# Reading a nanobody interface

The starting design is a nanobody modelled against a Bacillaceae protein involved in ribonucleotide reduction. Its framework rests on a target helix, while its CDR3 loop runs alongside a strand.

Target: MLLVYMTITGNVKDFIERVDMKSHEINPTNPFHEVSEDYIVVVPSYENMITEEVSDFIDYKGNREHLLGFASSGNLNFDDLYCVNAKELSAKYSKPLIFTFEYAGTDKDLENFKKEVNKIAVSPINV

Starting nanobody: QVKLQESGGGLVQPGESLTLSCAVSVRDLSKYFLGWYRQAPGKQREMVASIAPGGGTYYLDSVKGRFTVSRDNTKNTVKLQMNSLKPEDTAIYYCNADSLENNRVYDYWGQGTQVTVSS

A model of the two together, with the target as the first chain:
Amino acid sequence: MLLVYMTITGNVKDFIERVDMKSHEINPTNPFHEVSEDYIVVVPSYENMITEEVSDFIDYKGNREHLLGFASSGNLNFDDLYCVNAKELSAKYSKPLIFTFEYAGTDKDLENFKKEVNKIAVSPINV
Amino acid sequence: QVKLQESGGGLVQPGESLTLSCAVSVRDLSKYFLGWYRQAPGKQREMVASIAPGGGTYYLDSVKGRFTVSRDNTKNTVKLQMNSLKPEDTAIYYCNADSLENNRVYDYWGQGTQVTVSS
Repeated sequence: MLLVYMTITGNVKDFIERVDMKSHEINPTNPFHEVSEDYIVVVPSYENMITEEVSDFIDYKGNREHLLGFASSGNLNFDDLYCVNAKELSAKYSKPLIFTFEYAGTDKDLENFKKEVNKIAVSPINV
Repeated sequence: QVKLQESGGGLVQPGESLTLSCAVSVRDLSKYFLGWYRQAPGKQREMVASIAPGGGTYYLDSVKGRFTVSRDNTKNTVKLQMNSLKPEDTAIYYCNADSLENNRVYDYWGQGTQVTVSS
């Protein structure tokens, strides 16, 4: 399982580094990188301009066929803008938003995230 | 088991208004993140509007100022007021509800209601 991510303030990157799973950071100026294994996309909650770069990655070559779902960081102190990037992508690609975390996430969040990743890897779903 | 049922769709002329309603079969709606999505033929599904438990809202740019999402936690409903409708608003509209448990997202969808704006 691969974690594909994009980060703005570093919260997603900090979460990914602590999870200690194979990962790929989307380059915002060149998102065209082919993957050959199943993956979850992890994104920040609020920056609309990242959905184009994430979509360019997903739509590149065979990448879409390996997409299992999305996770989102959030800074919910900004009036409940609930995971807008991840929900837009989830609707677009019909893959679930499976997990959310505040800021860079707690150690408990890391444990729970790994459980959810294992569930979707064994039983992929569409939404 | 959470069930969502949309109503209020129909055929209207450009510039007219419609109100969509979604009944959500839950014990406590106040905990849910709610939203409206739409899919036009041959298009990808897109978020139209969302409303958080605390009342914060988000709108797709093309509907901002024309559409208003609202929730009534005592009646277990979420509504979308659609004003100044345009042909490009023609789509199936879906109600969506999310709940969180230990940061896991539980995601529920309605069957959709058709909105058609004729020329």

All structures and binding changes here are computed, not measured. Numbering is sequential along each chain, not an antibody scheme.

The binder's Asn96, Asp98 and Asp107 surround target Lys87, and its Asn103 and Val105 make backbone hydrogen bonds to target Thr100 and Ile98. Below, mutated residues always belong to the binder, and their partners to the target.

## CDR1 and target Tyr82

Phe33 lies against Tyr82. Does phenylalanine 33 to isoleucine make a better binder?

Prediction: No, a comparable one, so the start remains the running best. Isoleucine also reaches Tyr82, suggesting that this contact needs no ring.

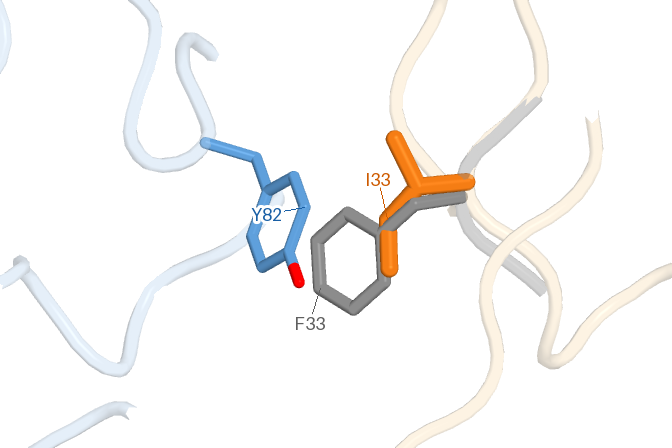
Phenylalanine 33 to isoleucine beside Tyr82, with the old side chain gray, the new orange and the target blue. In every panel, a dashed line is a polar contact in that particular model; the text counts only contacts that most of the models share.

How does binding shift, if at all, with phenylalanine 33 to tyrosine at that same contact?

Prediction: Upward, and this mutant becomes the running best. Tyr33 still leans on Tyr82, so the contacts leave the gain unexplained.

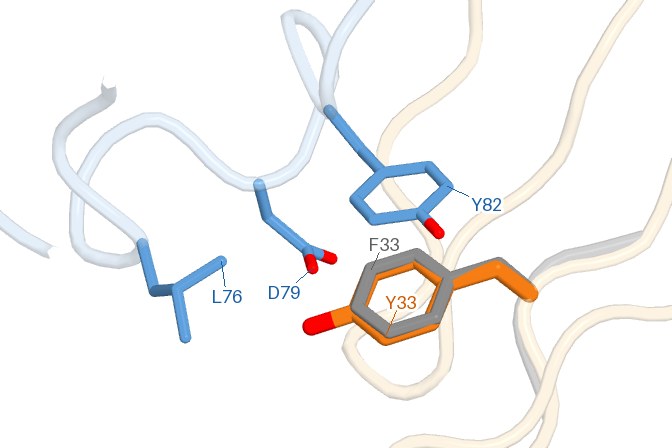
Phenylalanine 33 to tyrosine, with target Leu76, Asp79 and Tyr82.

## The loops around target Asp79, Lys87 and Glu116

Gly55 grazes Asp79, and Asn102 grazes Phe99 and Asn112. Asp98 and Asp107 form salt bridges with Lys87, and Asp98 also hydrogen-bonds to Tyr82. Would you agree that glycine 55 to aspartate, aspartate 98 to phenylalanine, asparagine 102 to glycine and aspartate 107 to glutamate together improve binding?

Prediction: Agree, and all four carry forward. Phe98 rests against Lys87 while Glu107 keeps a salt bridge, though binder Val105 loses Ile98. Covering the lysine's hydrocarbon stem while pairing its charge may help, but no mutation is isolated.

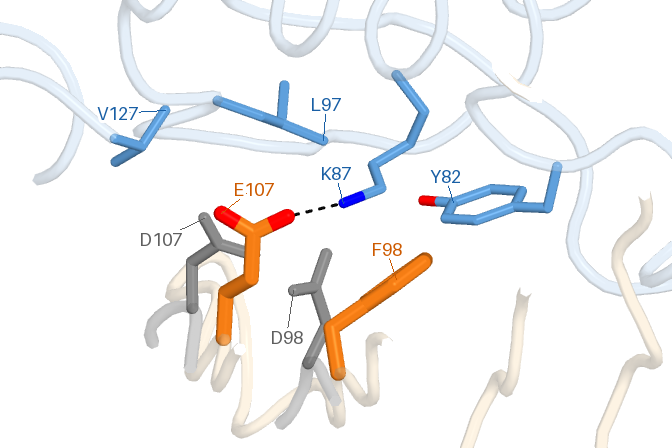
Aspartate 98 to phenylalanine and aspartate 107 to glutamate, with target Tyr82 and Lys87.

Tyr58 contacts Tyr46, Val84 and Glu88, Asn96 bonds to Lys87, Leu100 meets Tyr82, and Arg104 pairs with Glu116. Would tyrosine 58 to isoleucine, asparagine 96 to arginine, leucine 100 to histidine and arginine 104 to glycine compromise the hold?

Prediction: Yes, severely. No reliable placement emerges. Arginine beside the positive Lys87 and removal of a salt bridge are both plausible causes.

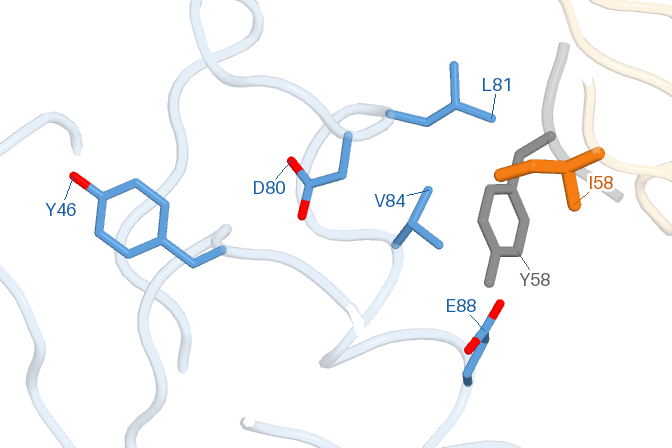
Tyrosine 58 to isoleucine, with target Tyr46, Val84 and Glu88.

Arg104 and Glu107 form salt bridges with Glu116 and Lys87, respectively. Is a mutant with arginine 104 to tyrosine and glutamate 107 to glycine the better binder?

Prediction: No, far worse. Tyr104 lies against Asn112 and Glu116, but both bridges vanish, as does binder Asn96's bond to Lys87. The new packing probably cannot replace charge pairing.

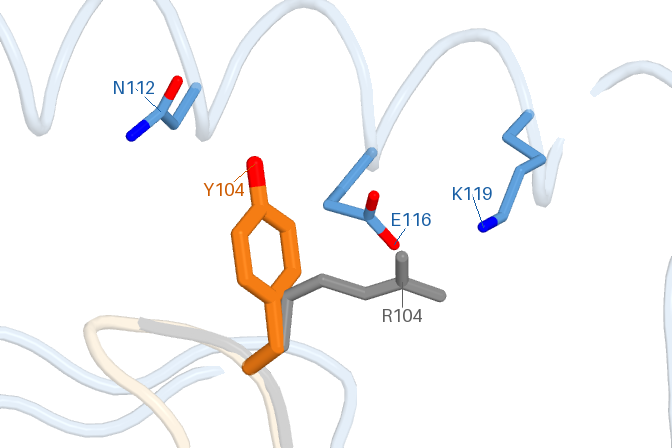
Arginine 104 to tyrosine, with target Asn112, Glu116 and Lys119.

Tyr33 now sits against Asp79 and Tyr82, and Pro53 brushes Asp79. Which way, if any, does binding move with tyrosine 33 to tryptophan and proline 53 to glycine?

Prediction: Downward, although Trp33 touches Leu76 and Tyr82 and bonds to Asp79's backbone. These contacts do not explain the loss, but glycine might loosen CDR2.

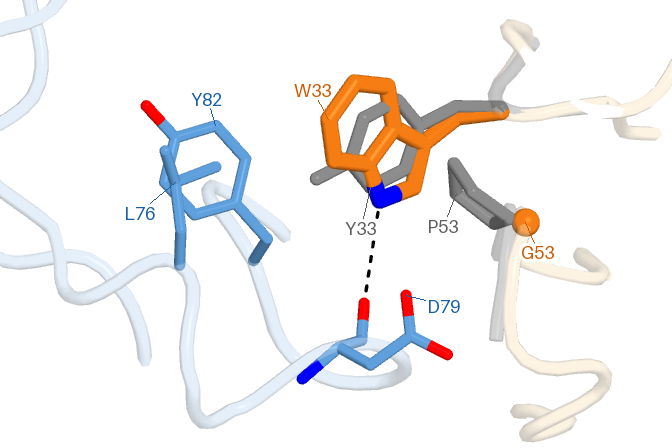
Tyrosine 33 to tryptophan and proline 53 to glycine, with target Leu76, Asp79 and Tyr82.

Gly54's backbone bonds to Asp79, Phe98 covers Lys87, Gly102 skims Thr100, and Asn103 bonds to Thr100, Asp109 and Asn112. Claim: glycine 54 to proline, phenylalanine 98 to asparagine, glycine 102 to leucine and asparagine 103 to isoleucine beat the running best. Agree or disagree?

Prediction: Disagree; binding is much weaker. The nanobody sits differently, with Ile103 against target Pro124. Proline lacks a backbone hydrogen donor and isoleucine a polar side chain, which may undermine the original arrangement.

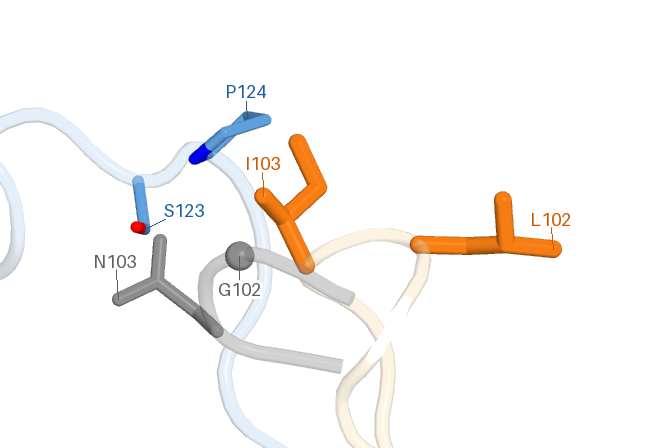
Asparagine 103 to isoleucine and glycine 102 to leucine in overlay, with target Ser123 and Pro124.

Asn96 and Glu107 hold Lys87, Leu100 touches Tyr82, and Arg104 holds Glu116. Would asparagine 96 to serine, leucine 100 to tyrosine, arginine 104 to leucine and glutamate 107 to tyrosine weaken the grip?

Prediction: Yes, greatly. The mutant's position is uncertain, but removing both charged partners is again a likely cost.

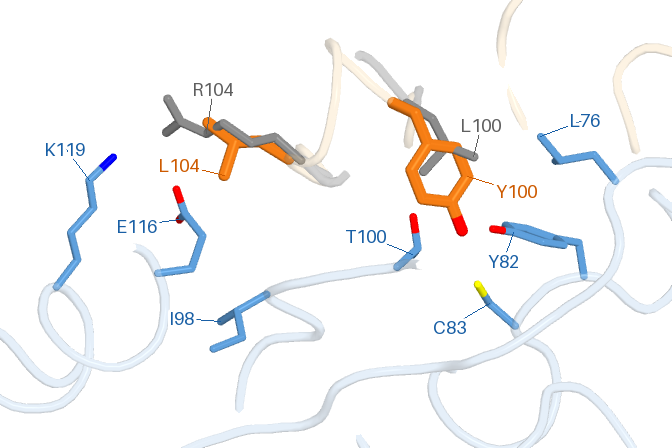
Leucine 100 to tyrosine and arginine 104 to leucine in overlay, with target Tyr82 and Glu116.

Pro53 only skims Asp79, while Phe98 lies along Lys87. Do proline 53 to histidine and phenylalanine 98 to isoleucine give a better binder?

Prediction: No, a much poorer one, with no dependable bound structure. Histidine may crowd CDR2, or isoleucine may cover the lysine badly.

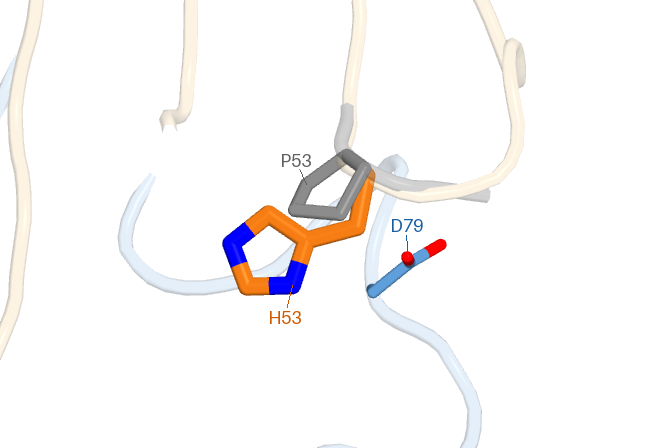
Proline 53 to histidine in overlay, with target Asp79.

## CDR3 along the strand, and CDR2 nearby

Leu100 meets Tyr82, while Asn103 touches Phe99 and bonds to Thr100, Asp109 and Asn112. How does binding respond to leucine 100 to phenylalanine and asparagine 103 to glycine?

Prediction: It rises, and both mutations join the running best. Phe100 spans Leu76, Tyr82 and Thr100, and Gly103 keeps the backbone bond to Thr100. Binder Gly102 now bonds to Asn112, and Val105 regains Ile98. Broader packing and better backbone pairing may outweigh the lost side-chain bonds.

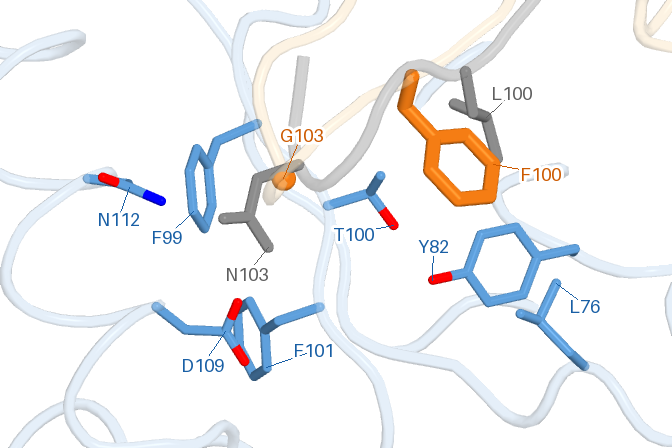
Asparagine 103 to glycine and leucine 100 to phenylalanine, with target Leu76, Tyr82 and Thr100.

Arg104 pairs with Glu116 but lies near the positive Lys119. Claim: arginine 104 to aspartate improves binding. Agree or disagree?

Prediction: Disagree; it binds far worse and cannot be placed reliably. Aspartate probably repels Glu116, suggesting that this pairing matters more than avoiding Lys119.

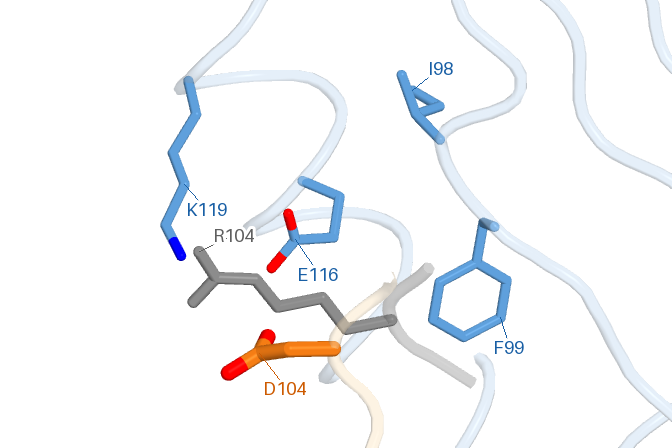
Arginine 104 to aspartate in overlay, with target Glu116 and Lys119.

Gly56 brushes Asp80, Tyr58 contacts Tyr46, Leu81, Val84 and Glu88, Phe98 covers Lys87, and Gly103 bonds to Thr100. Would glycine 56 to leucine, tyrosine 58 to glutamine, phenylalanine 98 to glutamine and glycine 103 to aspartate loosen the hold?

Prediction: Yes, sharply. The nanobody moves, putting Leu56 against target Ile8 and Pro28, and Gln58 against Thr29. Losing two rings may remove packing that the original site depends on.

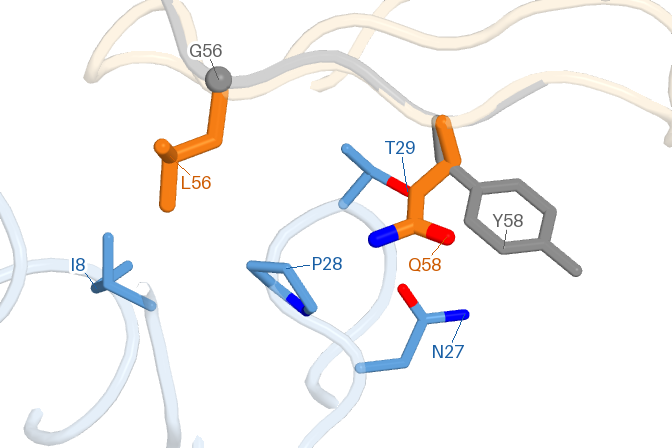
Tyrosine 58 to glutamine and glycine 56 to leucine in overlay, with target Ile8, Pro28 and Thr29.

Phe100 rests across Leu76, Tyr82 and Thr100. Is phenylalanine 100 to serine an improvement?

Prediction: No, it binds worse. Serine hydrogen-bonds to target Thr100 but gives up the packing, so nonpolar bulk appears more useful here.

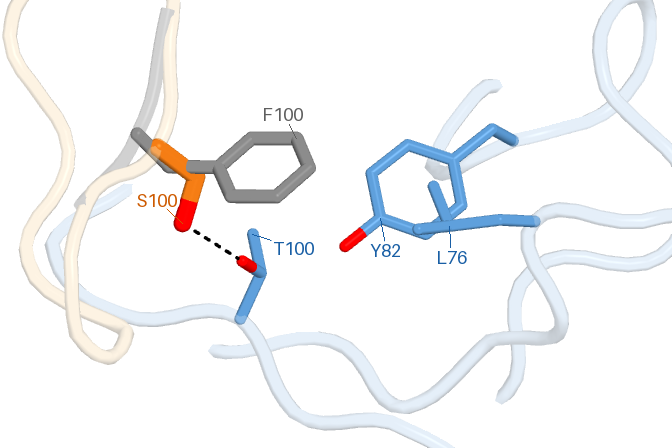
Phenylalanine 100 to serine, with target Leu76, Tyr82 and Thr100.

Ala52 and Pro53 border Asp79, Tyr58 covers the Val84 patch, and Gly103 pairs with Thr100. What happens to binding with alanine 52 to arginine, proline 53 to glutamate, tyrosine 58 to arginine and glycine 103 to valine?

Prediction: It falls steeply, leaving no trustworthy geometry. Long charged side chains may fit CDR2 poorly, and valine may strain CDR3.

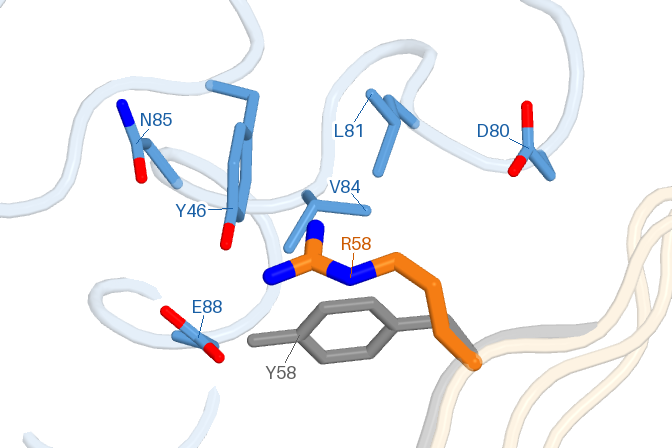
Tyrosine 58 to arginine in overlay, with target Tyr46, Leu81, Val84 and Glu88.

Tyr33 touches Asp79 and Tyr82, Phe98 touches Lys87, and Gly102 and Gly103 bond to Asn112 and Thr100. Would you agree that tyrosine 33 to arginine, phenylalanine 98 to tyrosine, glycine 102 to aspartate and glycine 103 to aspartate strengthen binding?

Prediction: Disagree; it is far weaker, and the contacts are unresolved. Adjacent aspartates might distort the loop or repel target Asp109.

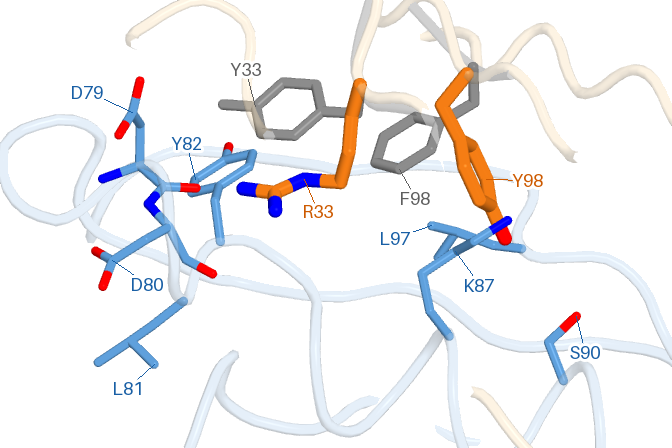
Tyrosine 33 to arginine and phenylalanine 98 to tyrosine in overlay, with target Asp79, Tyr82 and Lys87.

Gly56 grazes Asp80, Tyr58 and Phe100 cover the Val84 and Tyr82 patches, and Val105 lies along Leu97, Ile98 and Phe99. Would glycine 56 to serine, tyrosine 58 to methionine, phenylalanine 100 to leucine and valine 105 to alanine compromise binding?

Prediction: Yes, badly. No convincing complex emerges, perhaps because three nonpolar contacts shrink at once.

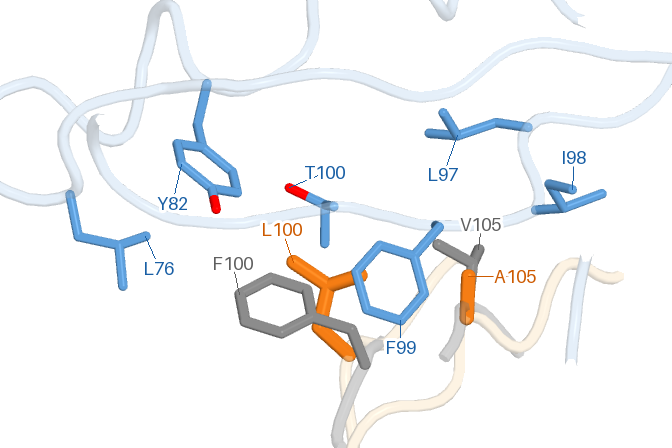
Valine 105 to alanine and phenylalanine 100 to leucine in overlay, with target Tyr82, Ile98 and Phe99.

Ala52 and Gly54 contact Asp79, while Asn96 and Phe98 contact Lys87. Do alanine 52 to histidine, glycine 54 to lysine, asparagine 96 to aspartate and phenylalanine 98 to tyrosine make the better binder?

Prediction: No, a worse one. His52 bonds to the backbones of Asp79 and Asp80, and Asp96 forms a salt bridge with Lys87. However, position 54 loses its backbone bond and binder Phe100 loses Leu76, which may outweigh those additions.

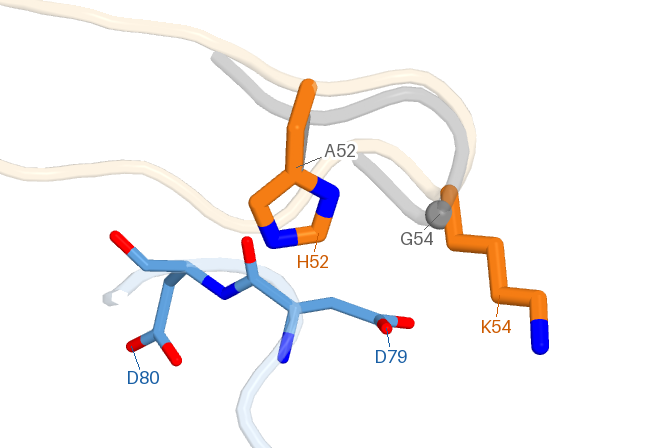
Alanine 52 to histidine and glycine 54 to lysine, with target Asp79 and Asp80.

## The whole interface

The overall best carries Tyr33, Asp55, Phe98, Phe100, Gly102, Gly103 and Glu107, and is predicted to bind far better than the start.

Final nanobody: QVKLQESGGGLVQPGESLTLSCAVSVRDLSKYYLGWYRQAPGKQREMVASIAPGDGTYYLDSVKGRFTVSRDNTKNTVKLQMNSLKPEDTAIYYCNAFSFEGGRVYEYWGQGTQVTVSS

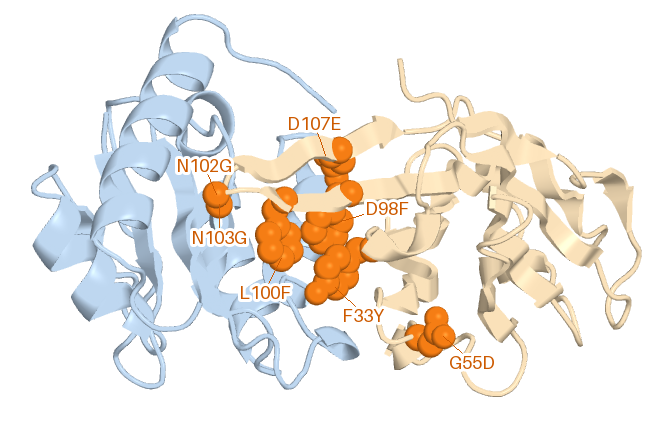
The final complex, with the target pale blue, the binder pale orange and changed side chains as orange spheres.

The predictions favor a binder with tyrosine at 33 and a large nonpolar side chain at 100, both against target Tyr82, and arginine at 104 facing Glu116. Single mutations support these choices.

Combined mutations suggest, less firmly, keeping Tyr58 over the target's Val84 patch and surrounding its Lys87 with Asn96, Phe98 and an acid at 107. They also favor glycines at 102 and 103, with Val105 paired to target Ile98. The framework contacts remain untested.

The predictions discourage an acid at 104, a small polar residue at 100, and removing both salt bridges or several packing side chains together.